The binder in this study covered a mixed surface on a phage tail assembly chaperone from Exiguobacterium, possibly a single domain of the full protein. The surface comprised charged helical segments, a short stretch of strand and a largely nonpolar, proline-rich loop. All structures were computed, and every outcome reflects a prediction of the interface, not a measured affinity.

Target sequence: METADRYAHEVDEASQNEVVQEKQYVSFSDLMDIDVSNRRAGSVKMMSIDGKWFEIPITALDADEESKIRKEAIKKKHGPRGQITEELDELKYNSLIVDKALDSRRTEISFRSPDLASKLGLPVPLPELIIPKLFGTVSLADASREVIALSGLDEPDGAMGK

Starting binder, a 75-residue minibinder: MSEEIEKIIDELYEEIFRLESELFSKKYDEEYDEEEARKFLDKQKSKMSDEEFISYLREAIRILKKMLKEVEENQ

Backbone model:
Amino acid sequence: METADRYAHEVDEASQNEVVQEKQYVSFSDLMDIDVSNRRAGSVKMMSIDGKWFEIPITALDADEESKIRKEAIKKKHGPRGQITEELDELKYNSLIVDKALDSRRTEISFRSPDLASKLGLPVPLPELIIPKLFGTVSLADASREVIALSGLDEPDGAMGK
Amino acid sequence: MSEEIEKIIDELYEEIFRLESELFSKKYDEEYDEEEARKFLDKQKSKMSDEEFISYLREAIRILKKMLKEVEENQ
């Protein structure tokens, strides 16, 4: 009787070892420790229209922020037979991504600055009007892709874009 | 008349504030700060003649209306 009880305890200890292996997966305590206010930080380089490189501090975006920007950047086109097709306005999309990702904690720069808009001859301080006047189109697209990668929102290599 | 010009500018200010408030709410998901917008416009006003400033404000309104139309078409 006592020998069987000791074996039962030893089996319980072996079960605790399997529980330790199960702790290699994310625990609920690990989830509770995630600091959702402390997003991944990085930087991007963008070439200005006049050929200068700028390093811009950025933070990761969440999926809802990216989705809202993507929806905003959709243009609807009416085809010859009255059908509606949707096309992404890439310049607008990339500008809004960079604007949203700008890390205001690490820079005084703002793409919504009225003074910057005034310098550029714009009467309104809108980032999708300001950013294309400051930076080259390819460089801006590259920066947007880096923001998306930092955010974990990019697709793996070999996946077809949708 | 100077009073007529001031009335025109005031009406253009109110239109800009209305359009920007709607745009910020629908597009940027941000609260609109009318006091900061007024300070900016007052600063621009001091840099221009009245005629230049009225043209400036009308161009701002044109751009804001275009942007709001685009937002509404995408909803």

Each candidate was made from, and compared with, the best design up to that point, called the working design. Residues belong to the binder unless assigned to the target.

## Candidate 1: Leu64Ile

Leu64Ile altered helix 3 of the starting design, which could not be placed reliably on the target. With this edit, predicted engagement was worse. The placement stayed uncertain, so contacts offered no explanation, and leucine was retained.

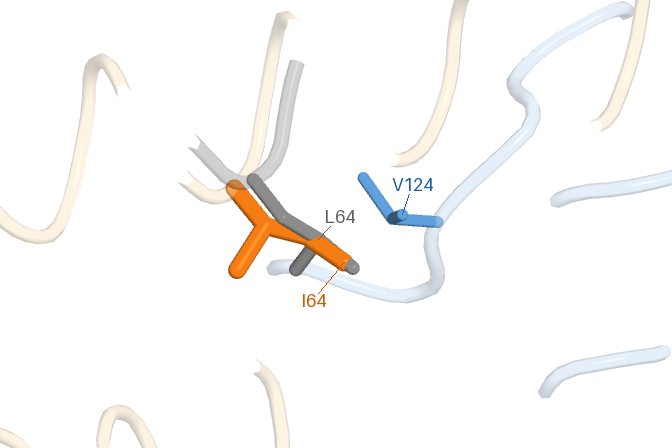
Leu64Ile near target Val124, with the old side chain gray, the new one orange and target residues blue. Here and below, any dashes link polar atoms that lie close in one sampled model; the text goes by what most predictions agree on, which may be fewer bonds.

## Candidate 2: Asp29Asn

Asp29Asn removed a negative charge from a loop residue with no established partner. All told, the variant was predicted to bind more weakly. It also lacked a dependable binding mode and was discarded.

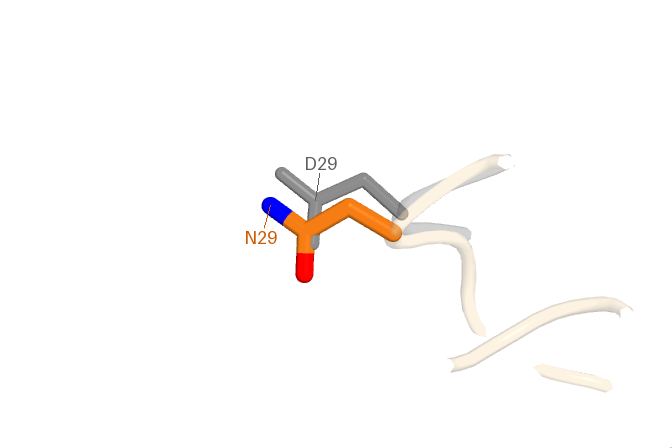
Asp29Asn, with the old binder laid onto the new pose and no target residue close enough to draw.

## Candidate 3: Phe40Met

Phe40Met replaced an aromatic ring in helix 2, its contacts still undefined, with a flexible chain. If tested, this candidate would be expected to come out level with the working design. The interface remained unresolved, and phenylalanine stayed.

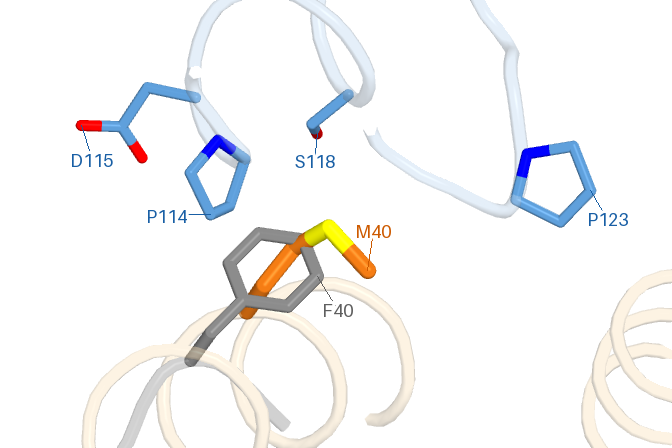
Phe40Met with target Pro114, Asp115, Ser118 and Pro123.

## Candidate 4: Lys43Thr

Lys43Thr shortened and neutralized a helix 2 residue whose partners were likewise unknown. The predicted effect was reduced engagement. No trustworthy complex emerged to show why, and the edit was dropped.

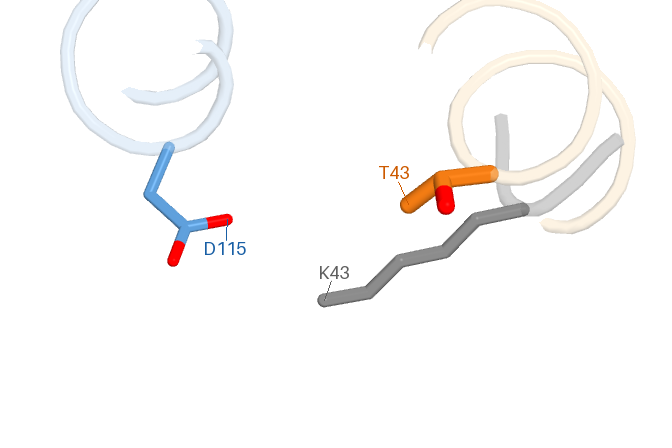
Lys43Thr near target Asp115.

## Candidate 5: Phe24Tyr

Phe24Tyr added a hydroxyl to a helix 1 ring with no assignable contacts. The edit appeared favorable to predicted binding and entered the working design. The binder now took a defined position, with Tyr24 grazing target Arg112. A more polar ring may suit that charged neighbor, although so faint a contact hardly explained the gain.

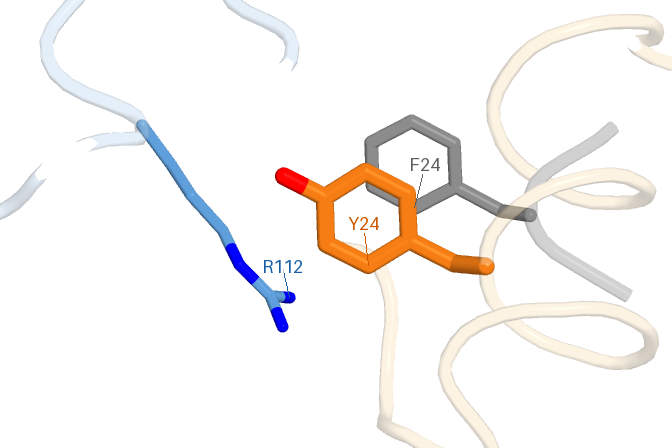
Phe24Tyr beside target Arg112.

## Candidate 6: Ser25Glu

Ser25Glu placed an acid at a helix 1 position that made no consistent target contact. For predicted binding, it was neutral. Glutamate found no partner either, which probably explained the indifference, and serine was kept.

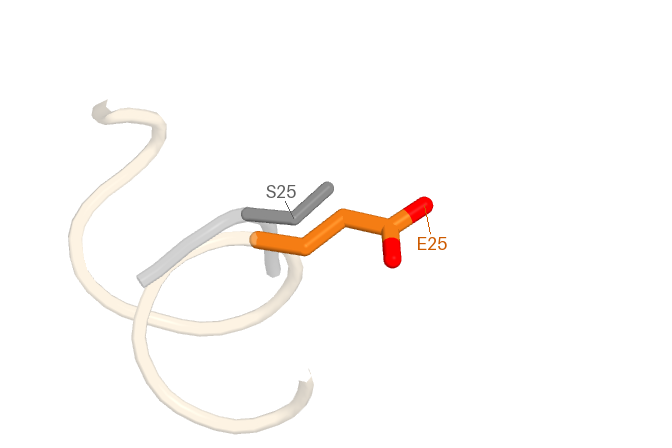
Ser25Glu, with no target residue close enough to draw.

## Candidate 7: Lys43Thr

Lys43Thr was tried again, now that the lysine formed a salt bridge with target Asp115. With threonine in place, the target was predicted to be engaged about as well as before. The bridge disappeared, as did packing of Ile63 on target Val124, suggesting that neither was essential here. The edit was not adopted.

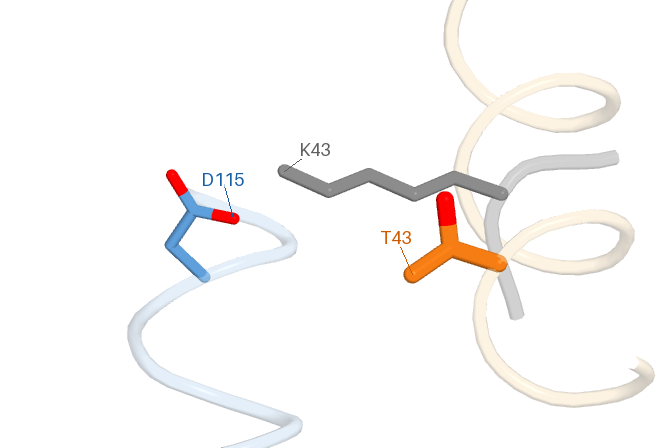
Lys43Thr near target Asp115.

## Candidate 8: Asp29Glu

Asp29Glu lengthened a loop acid that only brushed target Lys68. Overall, the variant was predicted to bind no differently. Glutamate reached far enough to form a salt bridge with that lysine, but exposed ion pairs compete with water and may add little. Aspartate remained.

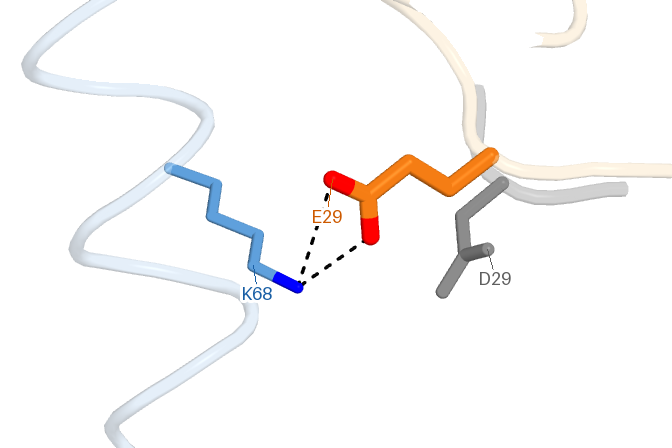
Asp29Glu near target Lys68.

## Candidate 9: Ala60Phe and Gln75Asn

Ala60Phe enlarged a helix 3 residue resting against target Pro123, while Gln75Asn shortened the terminal residue, which had no lasting contact. In a test, the pair would be expected to fall far behind the working design. The defined binding mode was lost, and both edits were rejected. Crowding of the target loop by phenylalanine was a plausible cause, though not an isolated one.

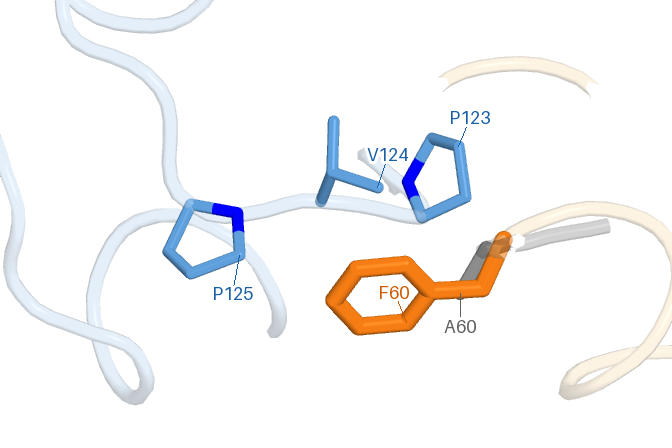
Ala60Phe with target Pro123, Val124 and Pro125.

## Candidate 10: Tyr56Phe

Tyr56Phe removed the hydroxyl from a helix 3 ring lying against target Pro123. The computed effect was improved engagement, and the edit was carried forward. Phe56 contacted both Leu122 and Pro123 of the target, a nonpolar patch that probably suited a fully hydrophobic ring. Phe40 gained packing on target Ala117 and Pro123, and Lys47 a hydrogen bond to target Ser118, although Ile63 left target Val124.

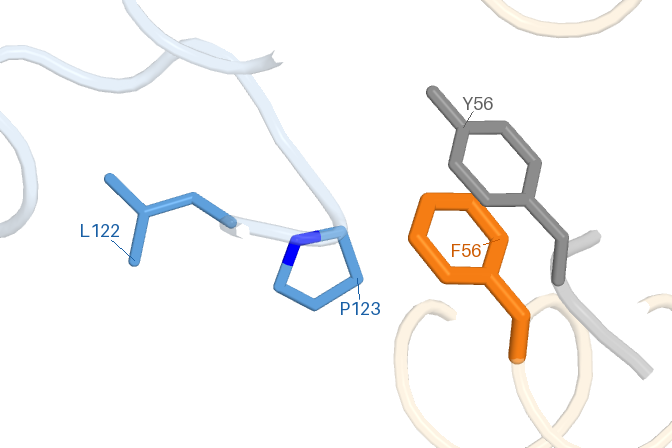
Tyr56Phe with target Leu122 and Pro123.

## Candidate 11: Lys43Leu

Lys43Leu substituted a hydrophobic side chain for the lysine paired with target Asp115. This seemed inconsequential for predicted binding. Leucine merely skimmed target Asp115 and Ser118, again implying that the salt bridge was dispensable in the docked binder. The working design was unchanged.

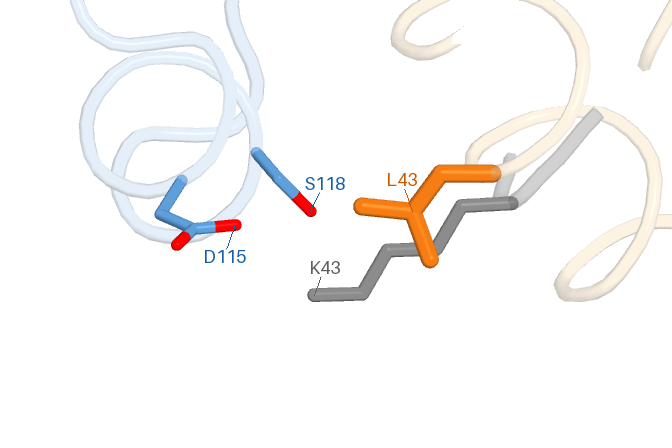
Lys43Leu near target Asp115 and Ser118.

## Candidate 12: Asp29Trp and Ala60Val

Asp29Trp put a large ring where aspartate lightly touched target Lys68, and Ala60Val added branching to the residue against target Pro123. For predicted binding, the combination was severely detrimental. The binder could no longer be positioned reliably, and neither edit was kept. As in candidate 9, position 60 may have lacked room, but the tryptophan could also have been responsible.

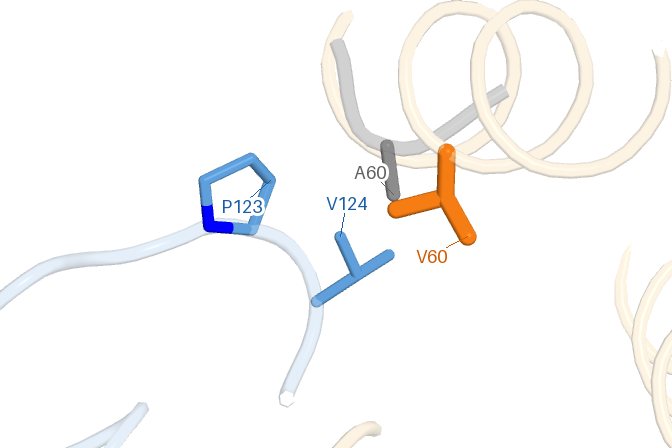
Ala60Val with target Pro123 and Val124.

## Candidate 13: Asp29Asn and Glu36Ala

Asp29Asn neutralized the acid bordering target Lys68, and Glu36Ala truncated a helix 2 residue packed against target Pro114. With both in place, predicted engagement was far worse, and the pair was discarded. Asn29 still grazed the lysine, whereas Ala36 lost its contact. Reduced packing, reduced negative charge or both could have mattered; Asp29Asn alone had also been unfavorable in the starting design.

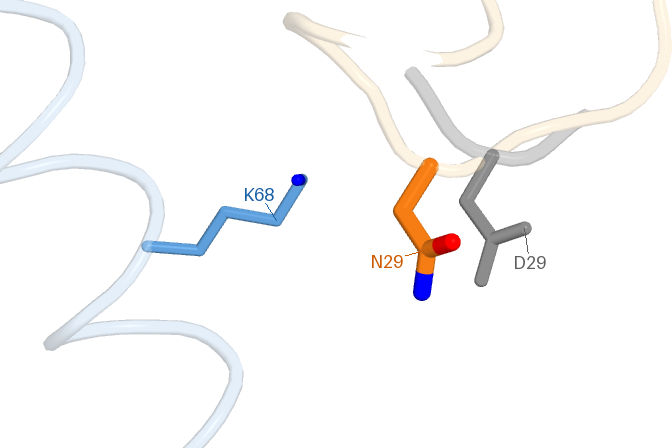
Asp29Asn near target Lys68.

## Candidate 14: Met67Ile

Met67Ile introduced a shorter, branched side chain in helix 3, where methionine touched target Leu126, Glu128 and Leu129. All told, the variant was predicted to bind far more strongly and became the working design.

Ile67 retained only the Glu128 contact, so the benefit probably came from the binder settling differently. Lys27 gained a salt bridge with target Glu72 and moved away from the like charge of target Lys92. Ile63 regained target Val124, and Val71 met target Glu72. These changes apparently outweighed lost packing of Lys27 on target Leu96 and Tyr28 on target Leu126.

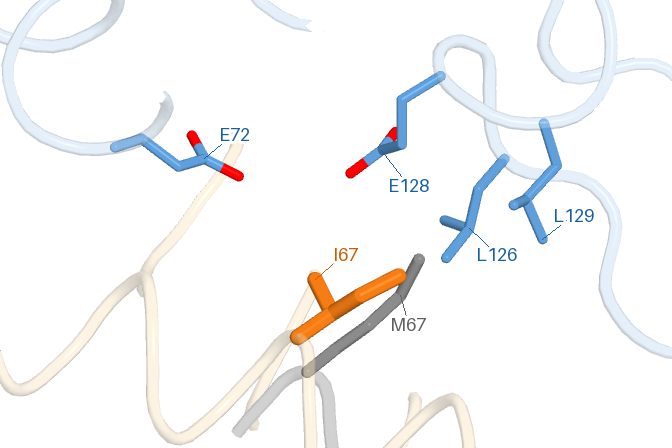
Met67Ile with target Glu72, Leu126, Glu128 and Leu129.

## Candidate 15: Glu30Asp and Phe40Met

Glu30Asp shortened a loop acid paired with target Arg112, and Phe40Met replaced the ring covering target Pro114, Ala117, Ser118 and Pro123. If tested, the pair would be expected to trail the working design badly, and it was not kept.

Asp30 preserved the salt bridge, but Met40 reached only the prolines. Lys47 lost its hydrogen bond to target Ser118, while Asn74 gained one to the backbone of target Ile74. Poorer coverage by methionine was a likely but unproven cause; its neutrality in candidate 3 came before any defined interface existed.

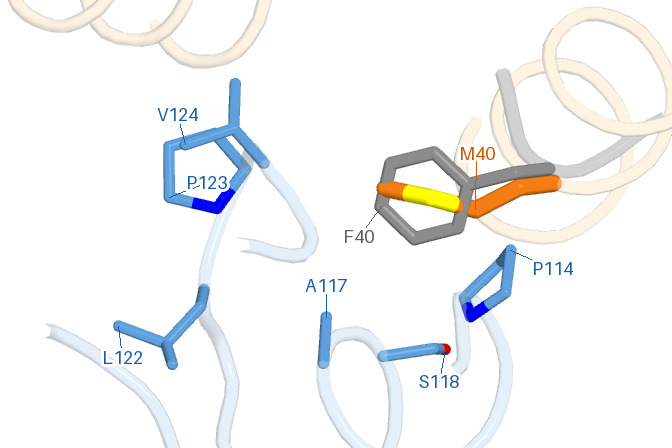
Phe40Met with target Pro114, Ala117, Ser118 and Pro123.

## Candidate 16: Ile63Trp

Ile63Trp enlarged a helix 3 residue seated on target Pro123 and Val124. The predicted effect was sharply reduced engagement, so isoleucine stayed. Tryptophan kept both partners and Lys43 paired with target Asp115, but Leu23, Glu36 and Phe40 lost packing on target Leu126, Pro114 and Ala117, respectively. The bulky ring may have propped neighboring helices off the surface.

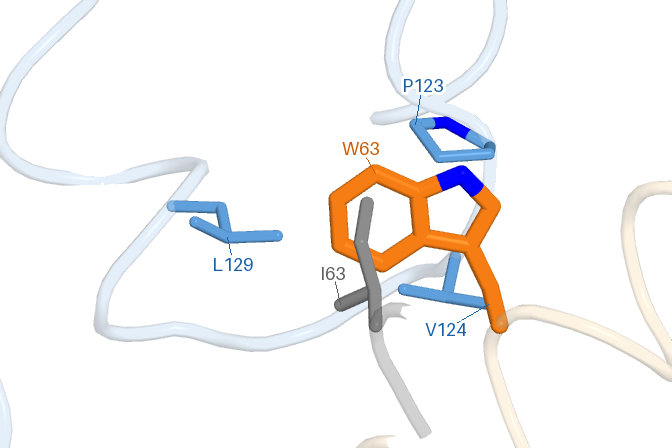
Ile63Trp with target Pro123, Val124 and Leu129.

## Candidate 17: Glu59Lys

Glu59Lys reversed the charge of a helix 3 residue in marginal contact with target Pro123. It appeared to make little difference to predicted binding and was not adopted. Lys59 packed against that proline and Ile67 reached target Leu126, but these additions were apparently too minor to matter.

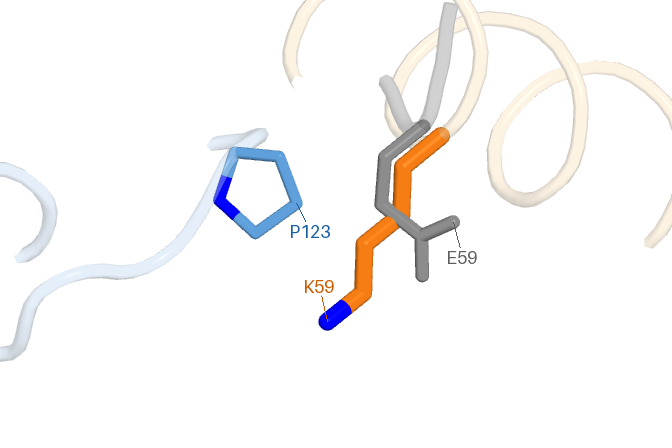
Glu59Lys beside target Pro123.

## Candidate 18: Lys27Arg and Val71Ile

Lys27Arg changed a helix 1 residue that formed salt bridges with target Glu72 and Glu128, and Val71Ile enlarged a helix 3 residue touching the same Glu72. For predicted binding, the pair was beneficial, and both were carried forward.

Arg27 kept the bridges and added packing on target Leu96 and a backbone hydrogen bond with target Lys68, despite approaching positively charged target Lys92. Ile71 stayed on target Glu72. Gln44 gained contact with target Ser118 and Asn74 with the backbone of target Ile74, while Ile63 and Ile67 lost target Val124 and Glu128, respectively. Arginine's broad charged group may suit the neighboring acids, but the two edits were never separated.

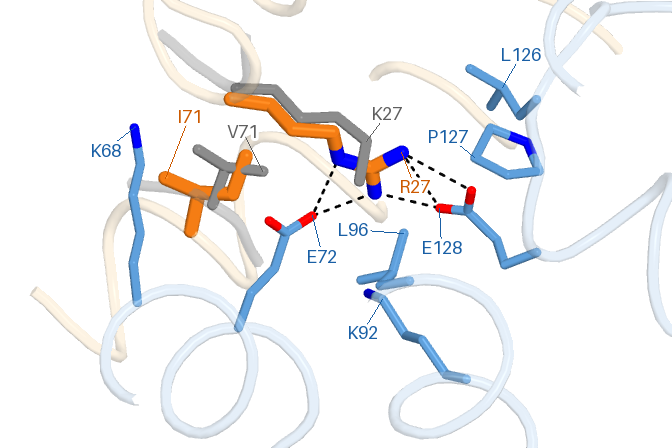
Lys27Arg and Val71Ile with target Lys68, Glu72, Lys92, Leu96 and Glu128.

## Candidate 19: Lys26Glu

Lys26Glu reversed the charge of a helix 1 residue that made a backbone hydrogen bond with target Lys68. With glutamate in place, predicted engagement matched that of the working design. The bond persisted, presumably because it did not depend on the side chain, and lysine was retained.

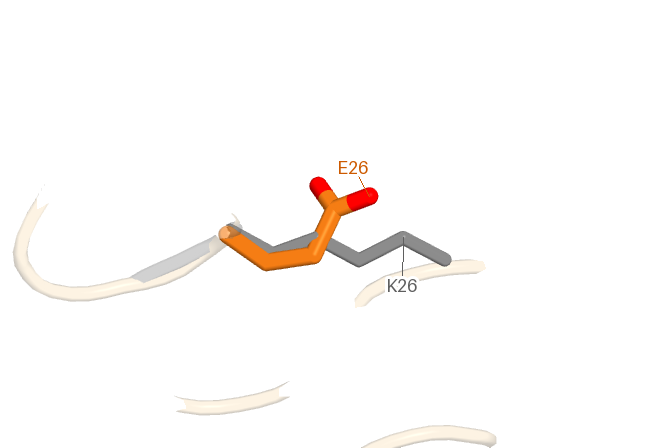
Lys26Glu, with no target residue close enough to draw.

## The final design

Candidate 18 was the best overall, combining Phe24Tyr, Lys27Arg, Tyr56Phe, Met67Ile and Val71Ile. It was predicted to bind far better than the starting design, through a confidently modelled interface.

Final sequence: MSEEIEKIIDELYEEIFRLESELYSKRYDEEYDEEEARKFLDKQKSKMSDEEFISFLREAIRILKKILKEIEENQ

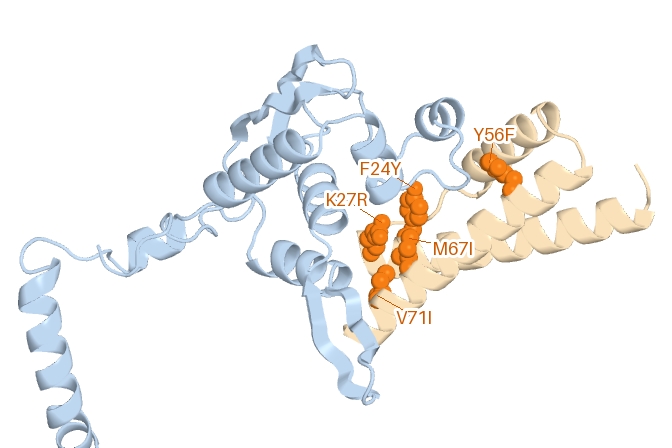
The final complex, with the target pale blue, the binder pale orange and side chains that differ from the start as orange spheres.

## What the target favored

The predictions favored closely fitted nonpolar side chains around the target loop bearing Leu122, Pro123 and Val124: phenylalanine at binder positions 40 and 56, alanine at 60, isoleucine at 63 and leucine at 64. They also preferred tyrosine at 24 and isoleucine at 67, although both probably acted indirectly.

Around this core, the favored design set Arg27 against target Glu72 and Glu128, Glu30 against target Arg112 and Glu70 against target Lys92. Gln44 and Lys47 hydrogen-bonded to target Ser118, Glu36 covered target Pro114, and Glu73 and Asn74 made backbone-mediated hydrogen bonds along the target strand.

Positions 25, 26 and 59 tolerated the charge changes tried, and position 43 could give up its salt bridge once the binder was docked. The predictions argued against tryptophan at 63 and, less conclusively because of paired edits, against enlarging Ala60, replacing the Phe40 ring, truncating Glu36 or removing the acid at 29.